# Editing a nanobody against a DUF1801 protein

A tyrosine sits between two lysines at one of the loops of the target, a DUF1801 domain-containing protein from Bacillales. Its ring offers a surface for hydrophobic packing, while nearby strands present a mix of aromatic, polar and charged side chains. The binder is a nanobody that meets this site with its three CDR loops and part of its framework.

Target sequence: MNQQVTDYIQNITNESQVEVCKRIRQLIHENIPNVEEQVKYKQAFYSILGKQVCVYFPAKDWINVTLFQAANLEAPAGFFEKSDHADRKTIKIRNGKEFDFDVLAGLFKKLGEAQ

Starting nanobody: QVQLVESGGGMVQPGGSLRLSCAASGFTVKSYYMHWVRRAPGKGPEWVSTIYDDGGETSYADSVEGRFTISRDNAKNTLYLQMNSLKPEDTALYYCAKEIFSDTIDESDYWGQGTQVTVSS

In silico complex, binder last:
């Protein structure tokens, strides 16, 4: 566990966002073997062999999660934000709204299997 | 074909302001994380700022936070960096980048020639 990421999460002023980020961090490590974590560009930054696979950061009213190398990932309608980008997907976990972390865990698992 | 053309650099005294522009073609800037990166004399590339693909969130290196503002104009497909309260340490060649794919910044992450900013008395 990288202390920079621990501190990054702990410094989030919104307590519910702290808990969401802890949950995302746990799911990444549970579902993406050999992932490296660090803080880069003011984001929690995750890579495999030097190539980014996922980042997240606390926005004002949501946690922003972006998955890279994601052209073939699928999720229920509305789970991904609309985008013209072919190879990445963005998820917003909005404060106070229910969110399906099982779908997210499955997406992380598929990212890990793709390497 | 992706192209990025930076402009708006120049010489300015400490405390001054400049606005950099990055005209993009071959892709839609709103659909990508867009970045400003700078390279000071004798140093490697340094991340400056990011605007995320929905245009709602921005982030800044600690050295520039509060002084610089990243923005974009989707109608013009153009990225901007407003630089205020400039310091000599901001002297660098400034580039925009369409994404940073690895955990290190290298030449494949920025496609233009950059625009020179020189802050000196």
């Amino acid at each position: 566990m990288n202390q920079q990421v621990t501190d990054y999460i702990q410094n989030i002023t919104n307590e519910s966002q702290v808990e969401v980020c802890k949950r995302i961090r746990q799911l990444i490590h549970e579902n993406i073997p050999n992932v490296e974590e660090q803080v880069k560009y003011k984001q929690a930054f995750y890579s495999i062999l030097g190539k980014q696979v996922c980042v997240y950061f606390p926005a004002k009213d949501w946690i922003n999660v972006t998955l890279f190398q994601a052209a073939n990932l699928e999720a229920p309608a509305g789970f991904f934000e609309k985008s013209d980008h072919a190879d990445r997907k963005t998820i917003k976990i909005r404060n106070g709204k229910e969110f399906d972390f099982d779908v997210l865990a499955g997406l992380f698992k598929k990212l890990g299997e793709a390497q | 074909q992706v192209q990025l053309v930076e402009s708006g650099g120049g010489m300015v005294q400490p405390g001054g302001s400049l606005r950099l522009s990055c005209a993009a073609s071959g892709f839609t800037v709103k659909s990508y994380y867009m970045h400003w990166v700078r390279r000071a004399p004798g140093k490697g590339p340094e991340w400056v700022s990011t605007i995320y693909d929905d245009g709602g969130e921005t982030s800044y290196a600690d050295s520039v936070e509060g002084r610089f503002t990243i923005s974009r104009d989707n109608a013009k497909n153009t990225l901007y960096l407003q630089m205020n309260s400039l310091k000599p340490e901001d002297t660098a060649l400034y580039y925009c980048a369409k994404e940073i794919f690895s955990d290190t910044i290298d030449e494949s992450d920025y496609w233009g020639q950059g625009t020179q900013v020189t802050v000196s008395s």

All structures and outcomes here are computed rather than measured, with each effect drawn from a comparison of predicted interfaces. Numbering is sequential along each chain and follows no antibody scheme. Every edit is in the binder, and each variant is built on and compared with the baseline, the best design so far.

1. What happens with Y33W and E99D? In CDR1, Y33 hydrogen-bonds to target N64 and T66 and rests against T66 and R88. In CDR3, E99 hydrogen-bonds to target H85 and forms a salt bridge with R88. Prediction: Predicted affinity rises, and both edits enter the baseline. W33 gives up the hydrogen bonds but extends its packing to target V55 and F68, while D99 keeps the salt bridge. The larger ring may cover this hydrophobic patch better, though either edit could contribute.

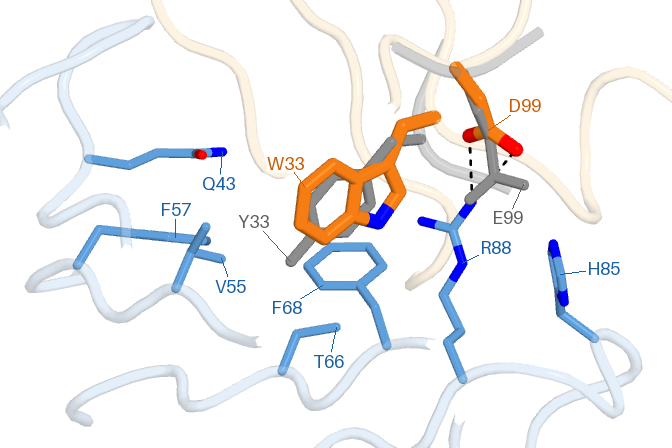
Y33W and E99D near target V55, T66, F68, H85 and R88, with old side chains gray, new ones orange and target residues blue. In every panel, a dashed line is a polar contact in that particular model; the discussion ignores those that don't recur across predictions.

2. How does the binder fare with W33N and E57Y? W33 lies against target V55, T66, F68 and R88, and E57 in CDR2 against target A59 and W62. Prediction: Predicted affinity is far lower. The variant cannot be placed reliably on the target, so its contacts are unknown. A small, polar asparagine probably cannot replace the tryptophan's broad surface, but E57Y may share the blame.

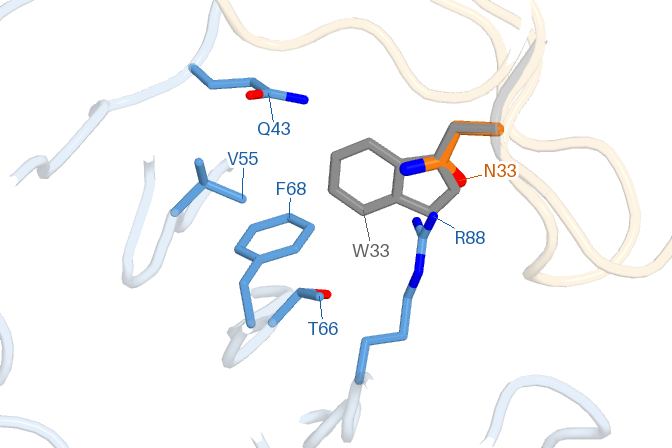
W33N near target V55, T66, F68 and R88, with the variant laid onto the earlier design's pose.

3. What do Y52D and I100L do? Y52 in CDR2 hydrogen-bonds to target Q43 and leans on F57, while I100 in CDR3 touches target Y41, the loop tyrosine. Prediction: The pair is predicted to be very harmful, and no dependable bound arrangement emerges. Leucine is a mild substitute for isoleucine, so trading the aromatic ring for a short acid seems the likelier cause.

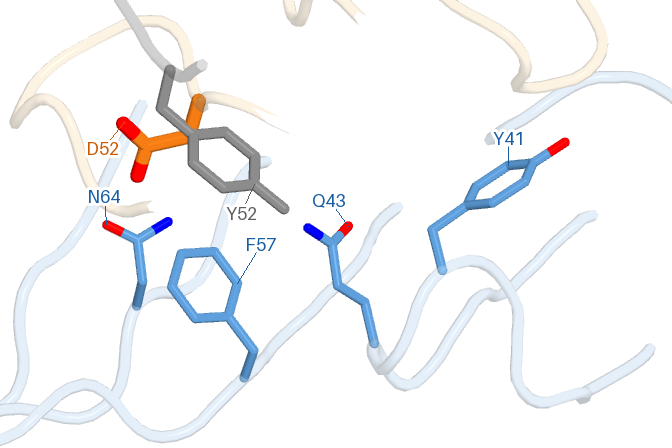
Y52D beside target Y41, Q43, F57 and N64.

4. What follows from S59W and D99Q? S59 in CDR2 only grazes target Y41 and K42, and D99 pairs with target R88. Prediction: Predicted affinity falls steeply. W59 reaches target F57, but the neutral Q99 forms no salt bridge. Elsewhere, W33 leaves target R88 and Y52 loses its hydrogen bond to target Q43. The added packing apparently cannot make up for these losses.

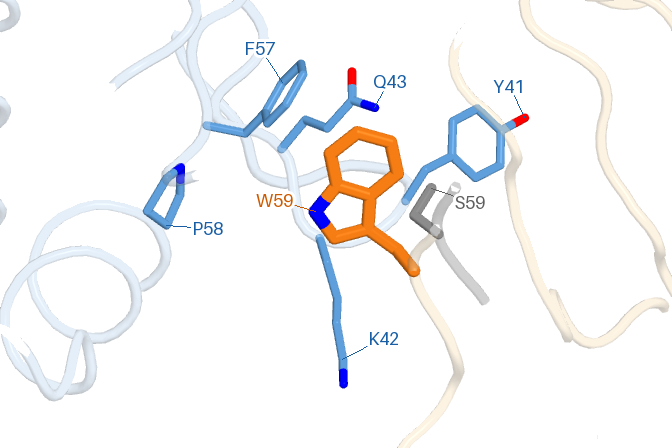
S59W among target Y41, K42, Q43 and F57.

5. How do Y52W and D54L affect CDR2? Y52 engages target Q43 and F57, and D54 lies against target K92 in a salt bridge. Prediction: This variant has a much lower predicted affinity. W52 touches target Q43 and F57 without the hydrogen bond, and L54 merely brushes target K82. Both edits remove a polar interaction, which may matter more than the hydrophobic surface they add.

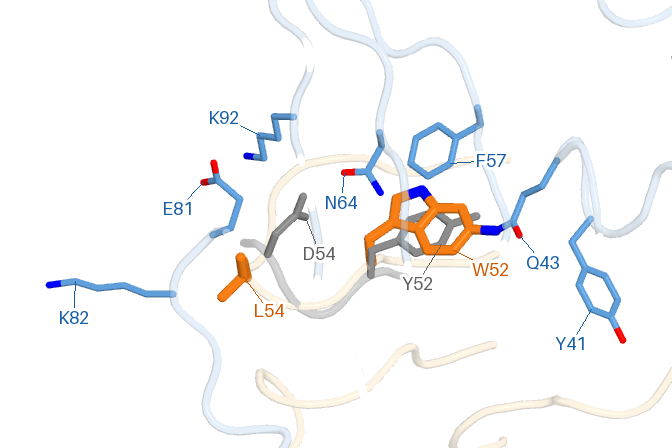
Y52W and D54L with target Q43, F57, K82 and K92.

6. What about Y52Q alone? Glutamine offers an amide in place of the tyrosine that bonds to target Q43 and contacts F57. Prediction: Predicted affinity drops sharply, and the binder's placement becomes uncertain. This single edit shows that position 52 is sensitive. It suggests that hydrogen-bonding ability is not enough without the ring's shape and reach.

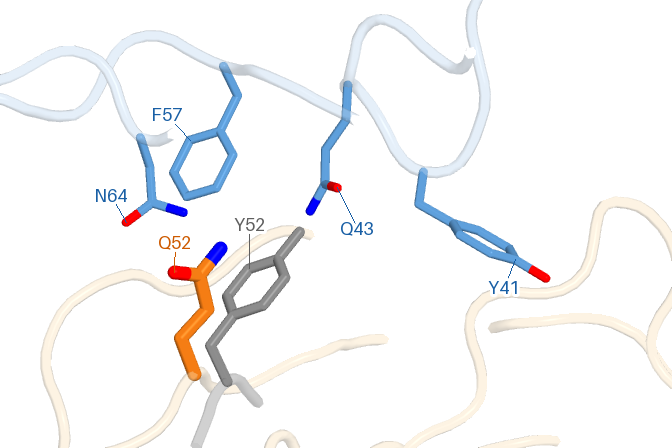
Y52Q near target Y41, Q43, F57 and N64.

7. Where do S59L and I105W lead? S59 is at the fringe of target Y41 and K42, and I105 in CDR3 sits against that same tyrosine. Prediction: Predicted affinity is lower. L59 meets target Q43 and F57, and W105 stays on target Y41. However, binder W33, D54 and D103 lose their packing with target R88, K92 and F45, respectively. The extra bulk may nudge the binder out of its fit.

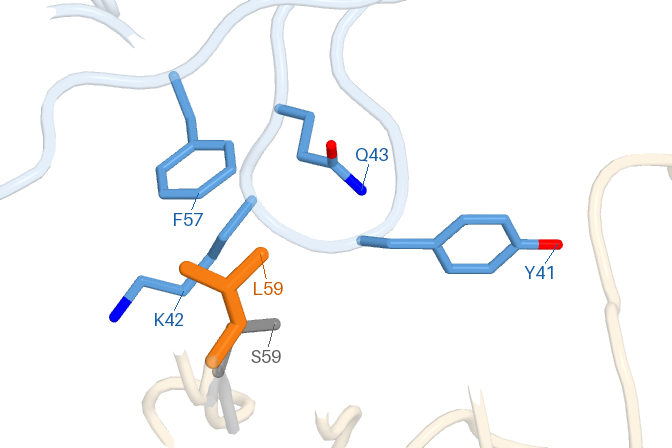
S59L alongside target Y41, K42, Q43 and F57.

8. What is the effect of S31K with Y52F? S31 in CDR1 lightly touches target D84 and H85, while Y52 has its ring on target F57 and a hydrogen bond to Q43. Prediction: Together they are predicted to be strongly harmful. K31 contacts target D84, and F52 packs against target Q43 and F57 but has no hydroxyl for the bond. That missing group is a plausible cause, consistent with the other replacements of Y52, though S31K cannot be excluded.

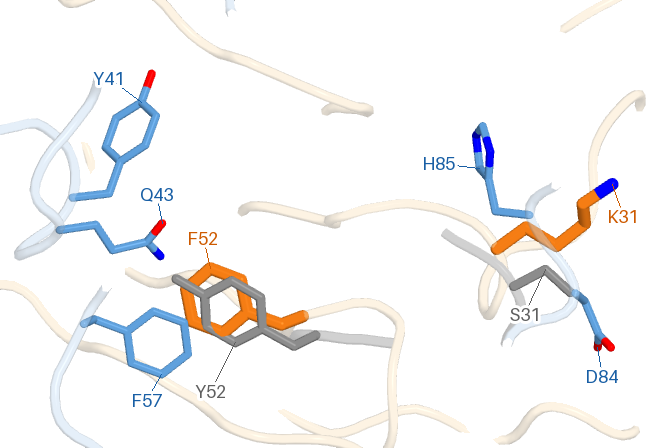
Y52F and S31K with target Q43, F57, D84 and H85.

9. How does CDR3 respond to I100M and D103S? I100 rests on target Y41, while D103 touches target F45 and bonds to K40 through its own backbone. Prediction: The pair is predicted to be harmless but brings no clear gain, so the baseline stays. M100 and S103 make the same contacts as their predecessors. A backbone hydrogen bond needs no particular side chain, which may explain some of this tolerance.

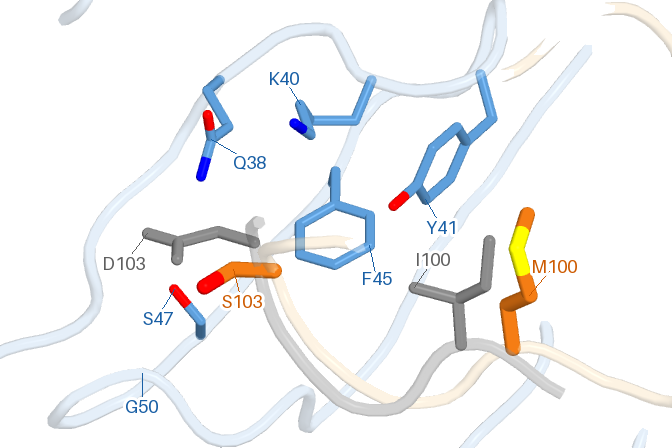
D103S and I100M near target K40, Y41 and F45.

10. What comes of combining E57Y and D99Q? E57 contacts target A59 and W62, and D99 holds the salt bridge to target R88. Prediction: Predicted affinity falls. Y57 packs against target F57 and A59 and hydrogen-bonds to the backbone of P58, but Q99 hardly reaches target H85 and R88. Both variants carrying D99Q lose ground, hinting that the negative charge matters, although neither isolates it.

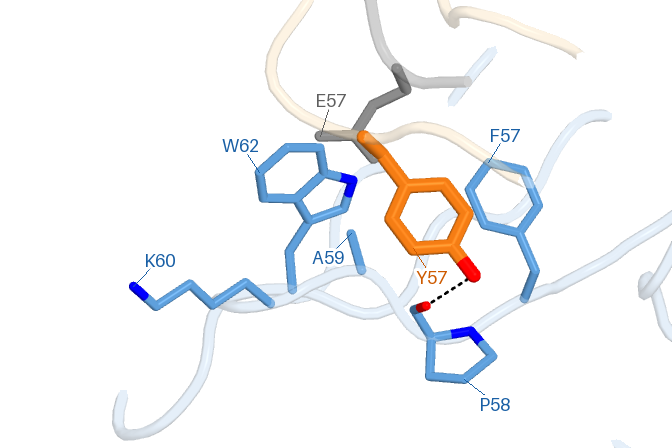
E57Y beside target F57, P58, A59 and W62.

11. What does W33E do by itself? It puts an acid where the tryptophan covers target V55, T66, F68 and the positively charged R88. Prediction: The edit is predicted to be very harmful. E33 does form a salt bridge with target R88, but the ring's packing is gone, and D103 slips off target F45. Covering this patch appears to be worth much more than another charge pair.

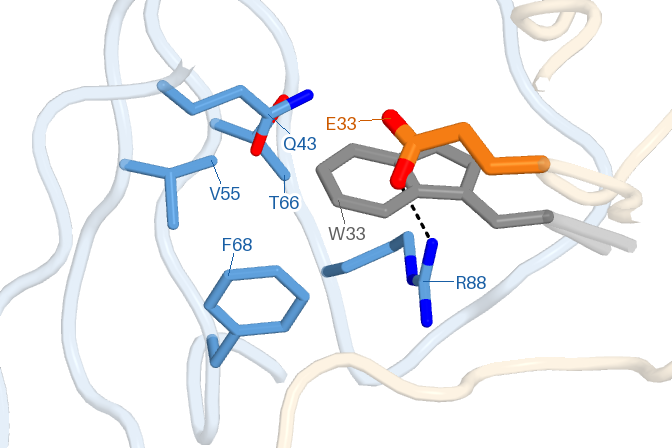
W33E among target V55, T66, F68 and R88.

12. How do D53E and E57V compare with the baseline? In CDR2, D53 only skims target R88, and E57 lies along target A59 and W62. Prediction: Predicted affinity is higher, and both edits are carried forward. V57 rests on target W62, E53 has only glancing contact with target H85 and R88, and D54 stops packing against target K92. A compact hydrophobic residue may suit the target tryptophan, but the contacts do not clearly explain the gain.

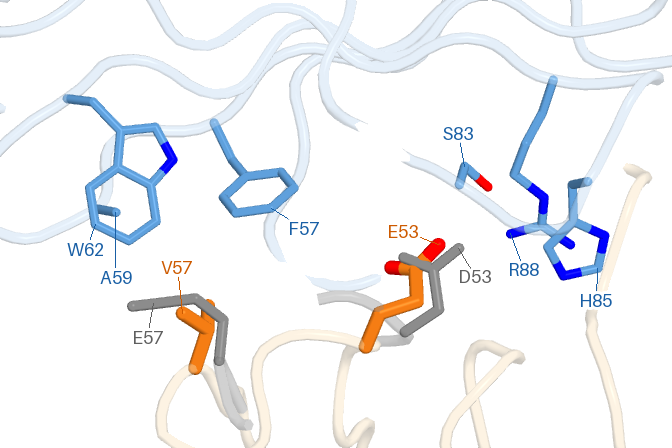
E57V and D53E with target A59, W62, H85 and R88.

13. What do S59R and D103I bring? S59 now touches target K42. D103 packs against target F45 and G50, hydrogen-bonds to Q38, makes backbone bonds to K40 and G50, and lies near the like-charged E36. Prediction: The combination is predicted to be harmful. R59 stays on target K42 and bonds to the backbone of P58. I103 adds contact with target S47 but loses the bonds to Q38 and G50. Those losses, or placing an arginine beside a lysine, could be responsible.

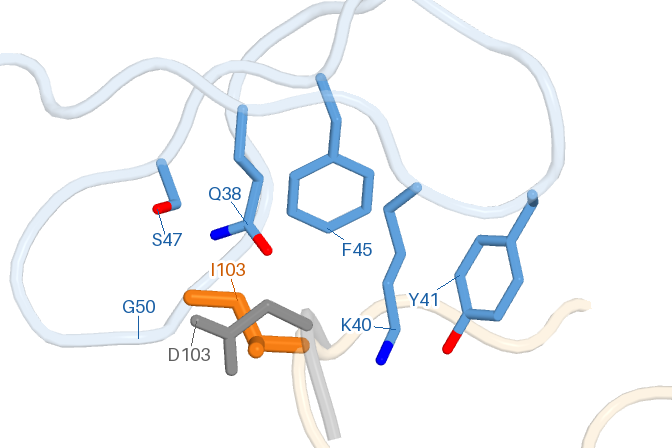
D103I near target Q38, K40, F45, S47 and G50.

14. And what of I100V with D103N? I100 leans on target Y41, and D103 again engages target Q38, K40, F45 and G50. Prediction: Predicted affinity is about the same, and neither edit is kept. V100 contacts target F68 instead, while N103 retains hydrogen bonds to target K40 and G50. Together with the serine variant, this suggests that position 103 does not need a charge.

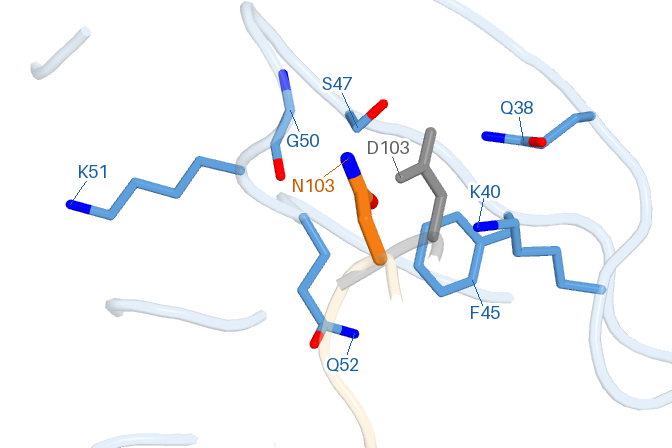
D103N alongside target Q38, K40, F45 and G50.

15. What does G55D change? This CDR2 glycine has no side chain and makes no lasting contact with the target. Prediction: The edit is predicted to be helpful and joins the baseline. D55 packs against target W62 and takes over the salt bridge to target K92 from binder D54. E53 also gains a hydrogen bond to target H85, while W33 loses touch with target V55. Position 55 may be a better place from which to reach the lysine, since it supplies packing as well.

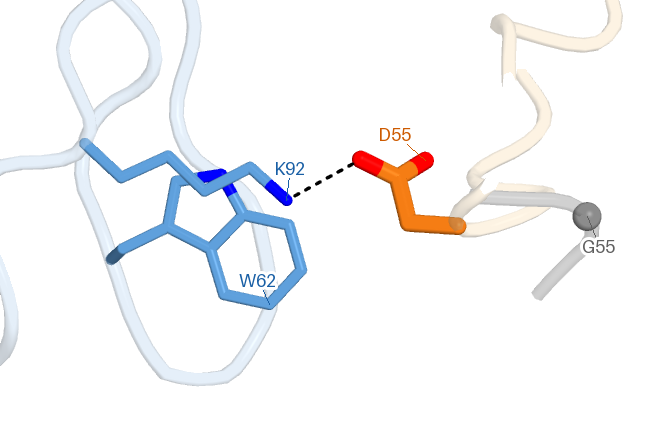
G55D beside target W62 and K92, with the old binder laid onto the new pose.

16. What results from W33A and F101K? W33 covers target T66 and F68, and F101 in CDR3 nestles against target Q52, F68 and R88. Prediction: Predicted affinity falls a long way, and the modelled complex is too uncertain to read contacts from. Removing both rings probably uncovers target F68, and the new lysine may also repel target R88.

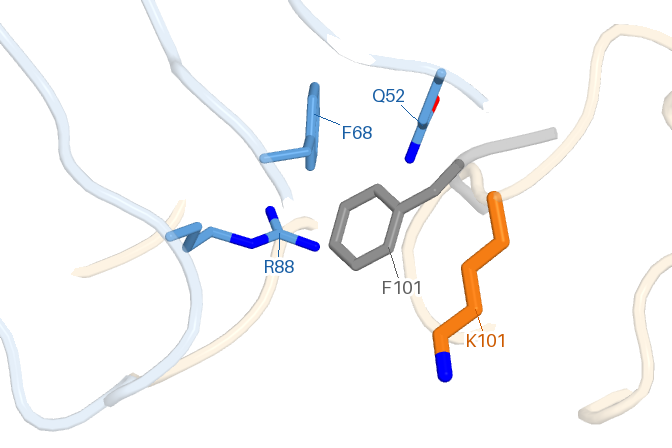
F101K near target Q52, F68 and R88.

17. How do two tryptophans, E53W and V57W, fare? E53 hydrogen-bonds to target H85 and pairs with R88, while V57 touches target W62. Prediction: Predicted affinity is much lower. W53 lies against target S83, W57 moves to target F57 and A59, and Y52 switches its hydrogen bond from target Q43 to N64. The large rings seem to reseat CDR2 at the expense of its established polar contacts.

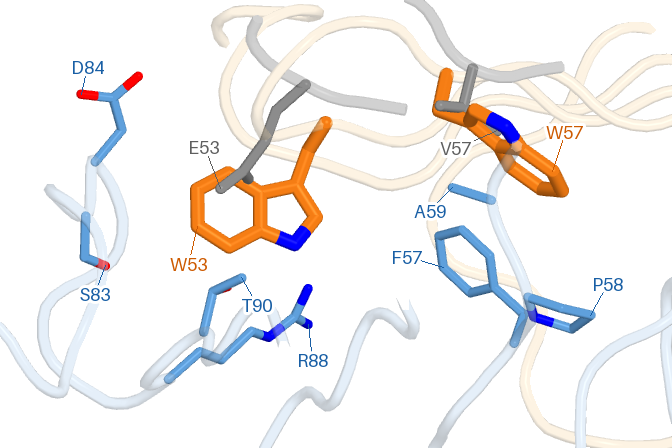
V57W and E53W with target F57, A59, S83 and R88.

18. What happens with Y32Q and D103V? Y32 in CDR1 rests against target H85, while D103 bonds to target Q38 and K40 and touches F45 and G50. Prediction: There is a large fall in predicted affinity. Q32 scarcely meets the target, and binder S31 and E53 lose their bonds to target H85, although D99 gains one. V103 keeps target K40 and F45 but lets go of Q38 and G50. Either the missing ring or the nonpolar valine could account for the loss.

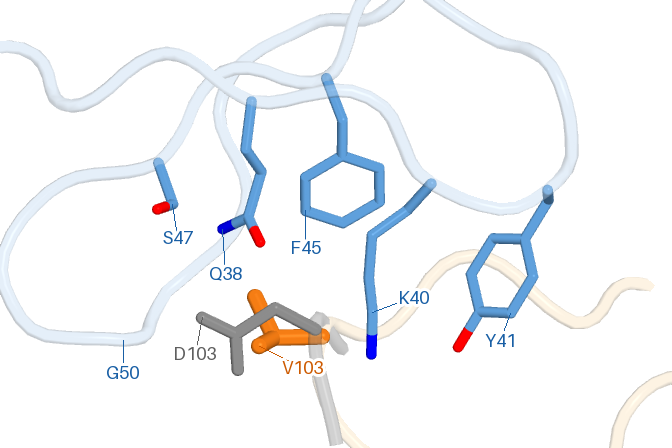
D103V among target Q38, K40, F45 and G50.

The best design overall is variant 15, which carries Y33W, D53E, G55D, E57V and E99D. Its predicted affinity is far higher than that of the starting nanobody, and its interface is modelled with confidence.

Final nanobody: QVQLVESGGGMVQPGGSLRLSCAASGFTVKSYWMHWVRRAPGKGPEWVSTIYEDDGVTSYADSVEGRFTISRDNAKNTLYLQMNSLKPEDTALYYCAKDIFSDTIDESDYWGQGTQVTVSS

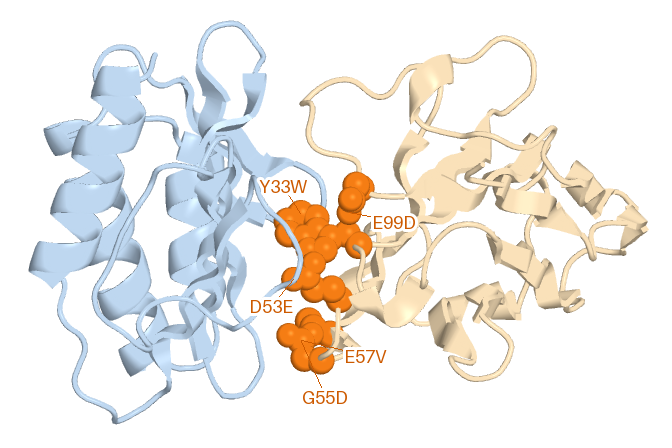
The whole final complex, with the target pale blue, the binder pale orange and the side chains that differ from the start as orange spheres.

For this target, the predictions favor aromatic side chains over the strands: binder W33 on target T66 and F68, and binder Y52 on target F57 with a hydrogen bond to Q43. Single edits support both choices. Binder F101, against target F68 and R88, and binder Y32, against target H85, also look worth keeping, though that evidence comes from paired edits.

Around these rings, the predictions favor acids facing the target's positive charges. Binder D55 pairs with target K92, binder E53 and D99 with target R88, and the unedited framework residues D62 and E65 with target K42. A compact valine at binder position 57 fits beside target W62, and the hydrophobic binder residues W47, I100 and I105 gather around target Y41. In the pairs tried, binder position 100 accepts methionine or valine, and position 103 accepts serine or asparagine.

The predictions argue most directly against putting an acid at binder position 33 or replacing Y52. Less certainly, they also argue against neutralizing D99, placing branched hydrophobic residues at 103, or crowding binder positions 53, 57 and 59 with bulky side chains, even when these make new contacts.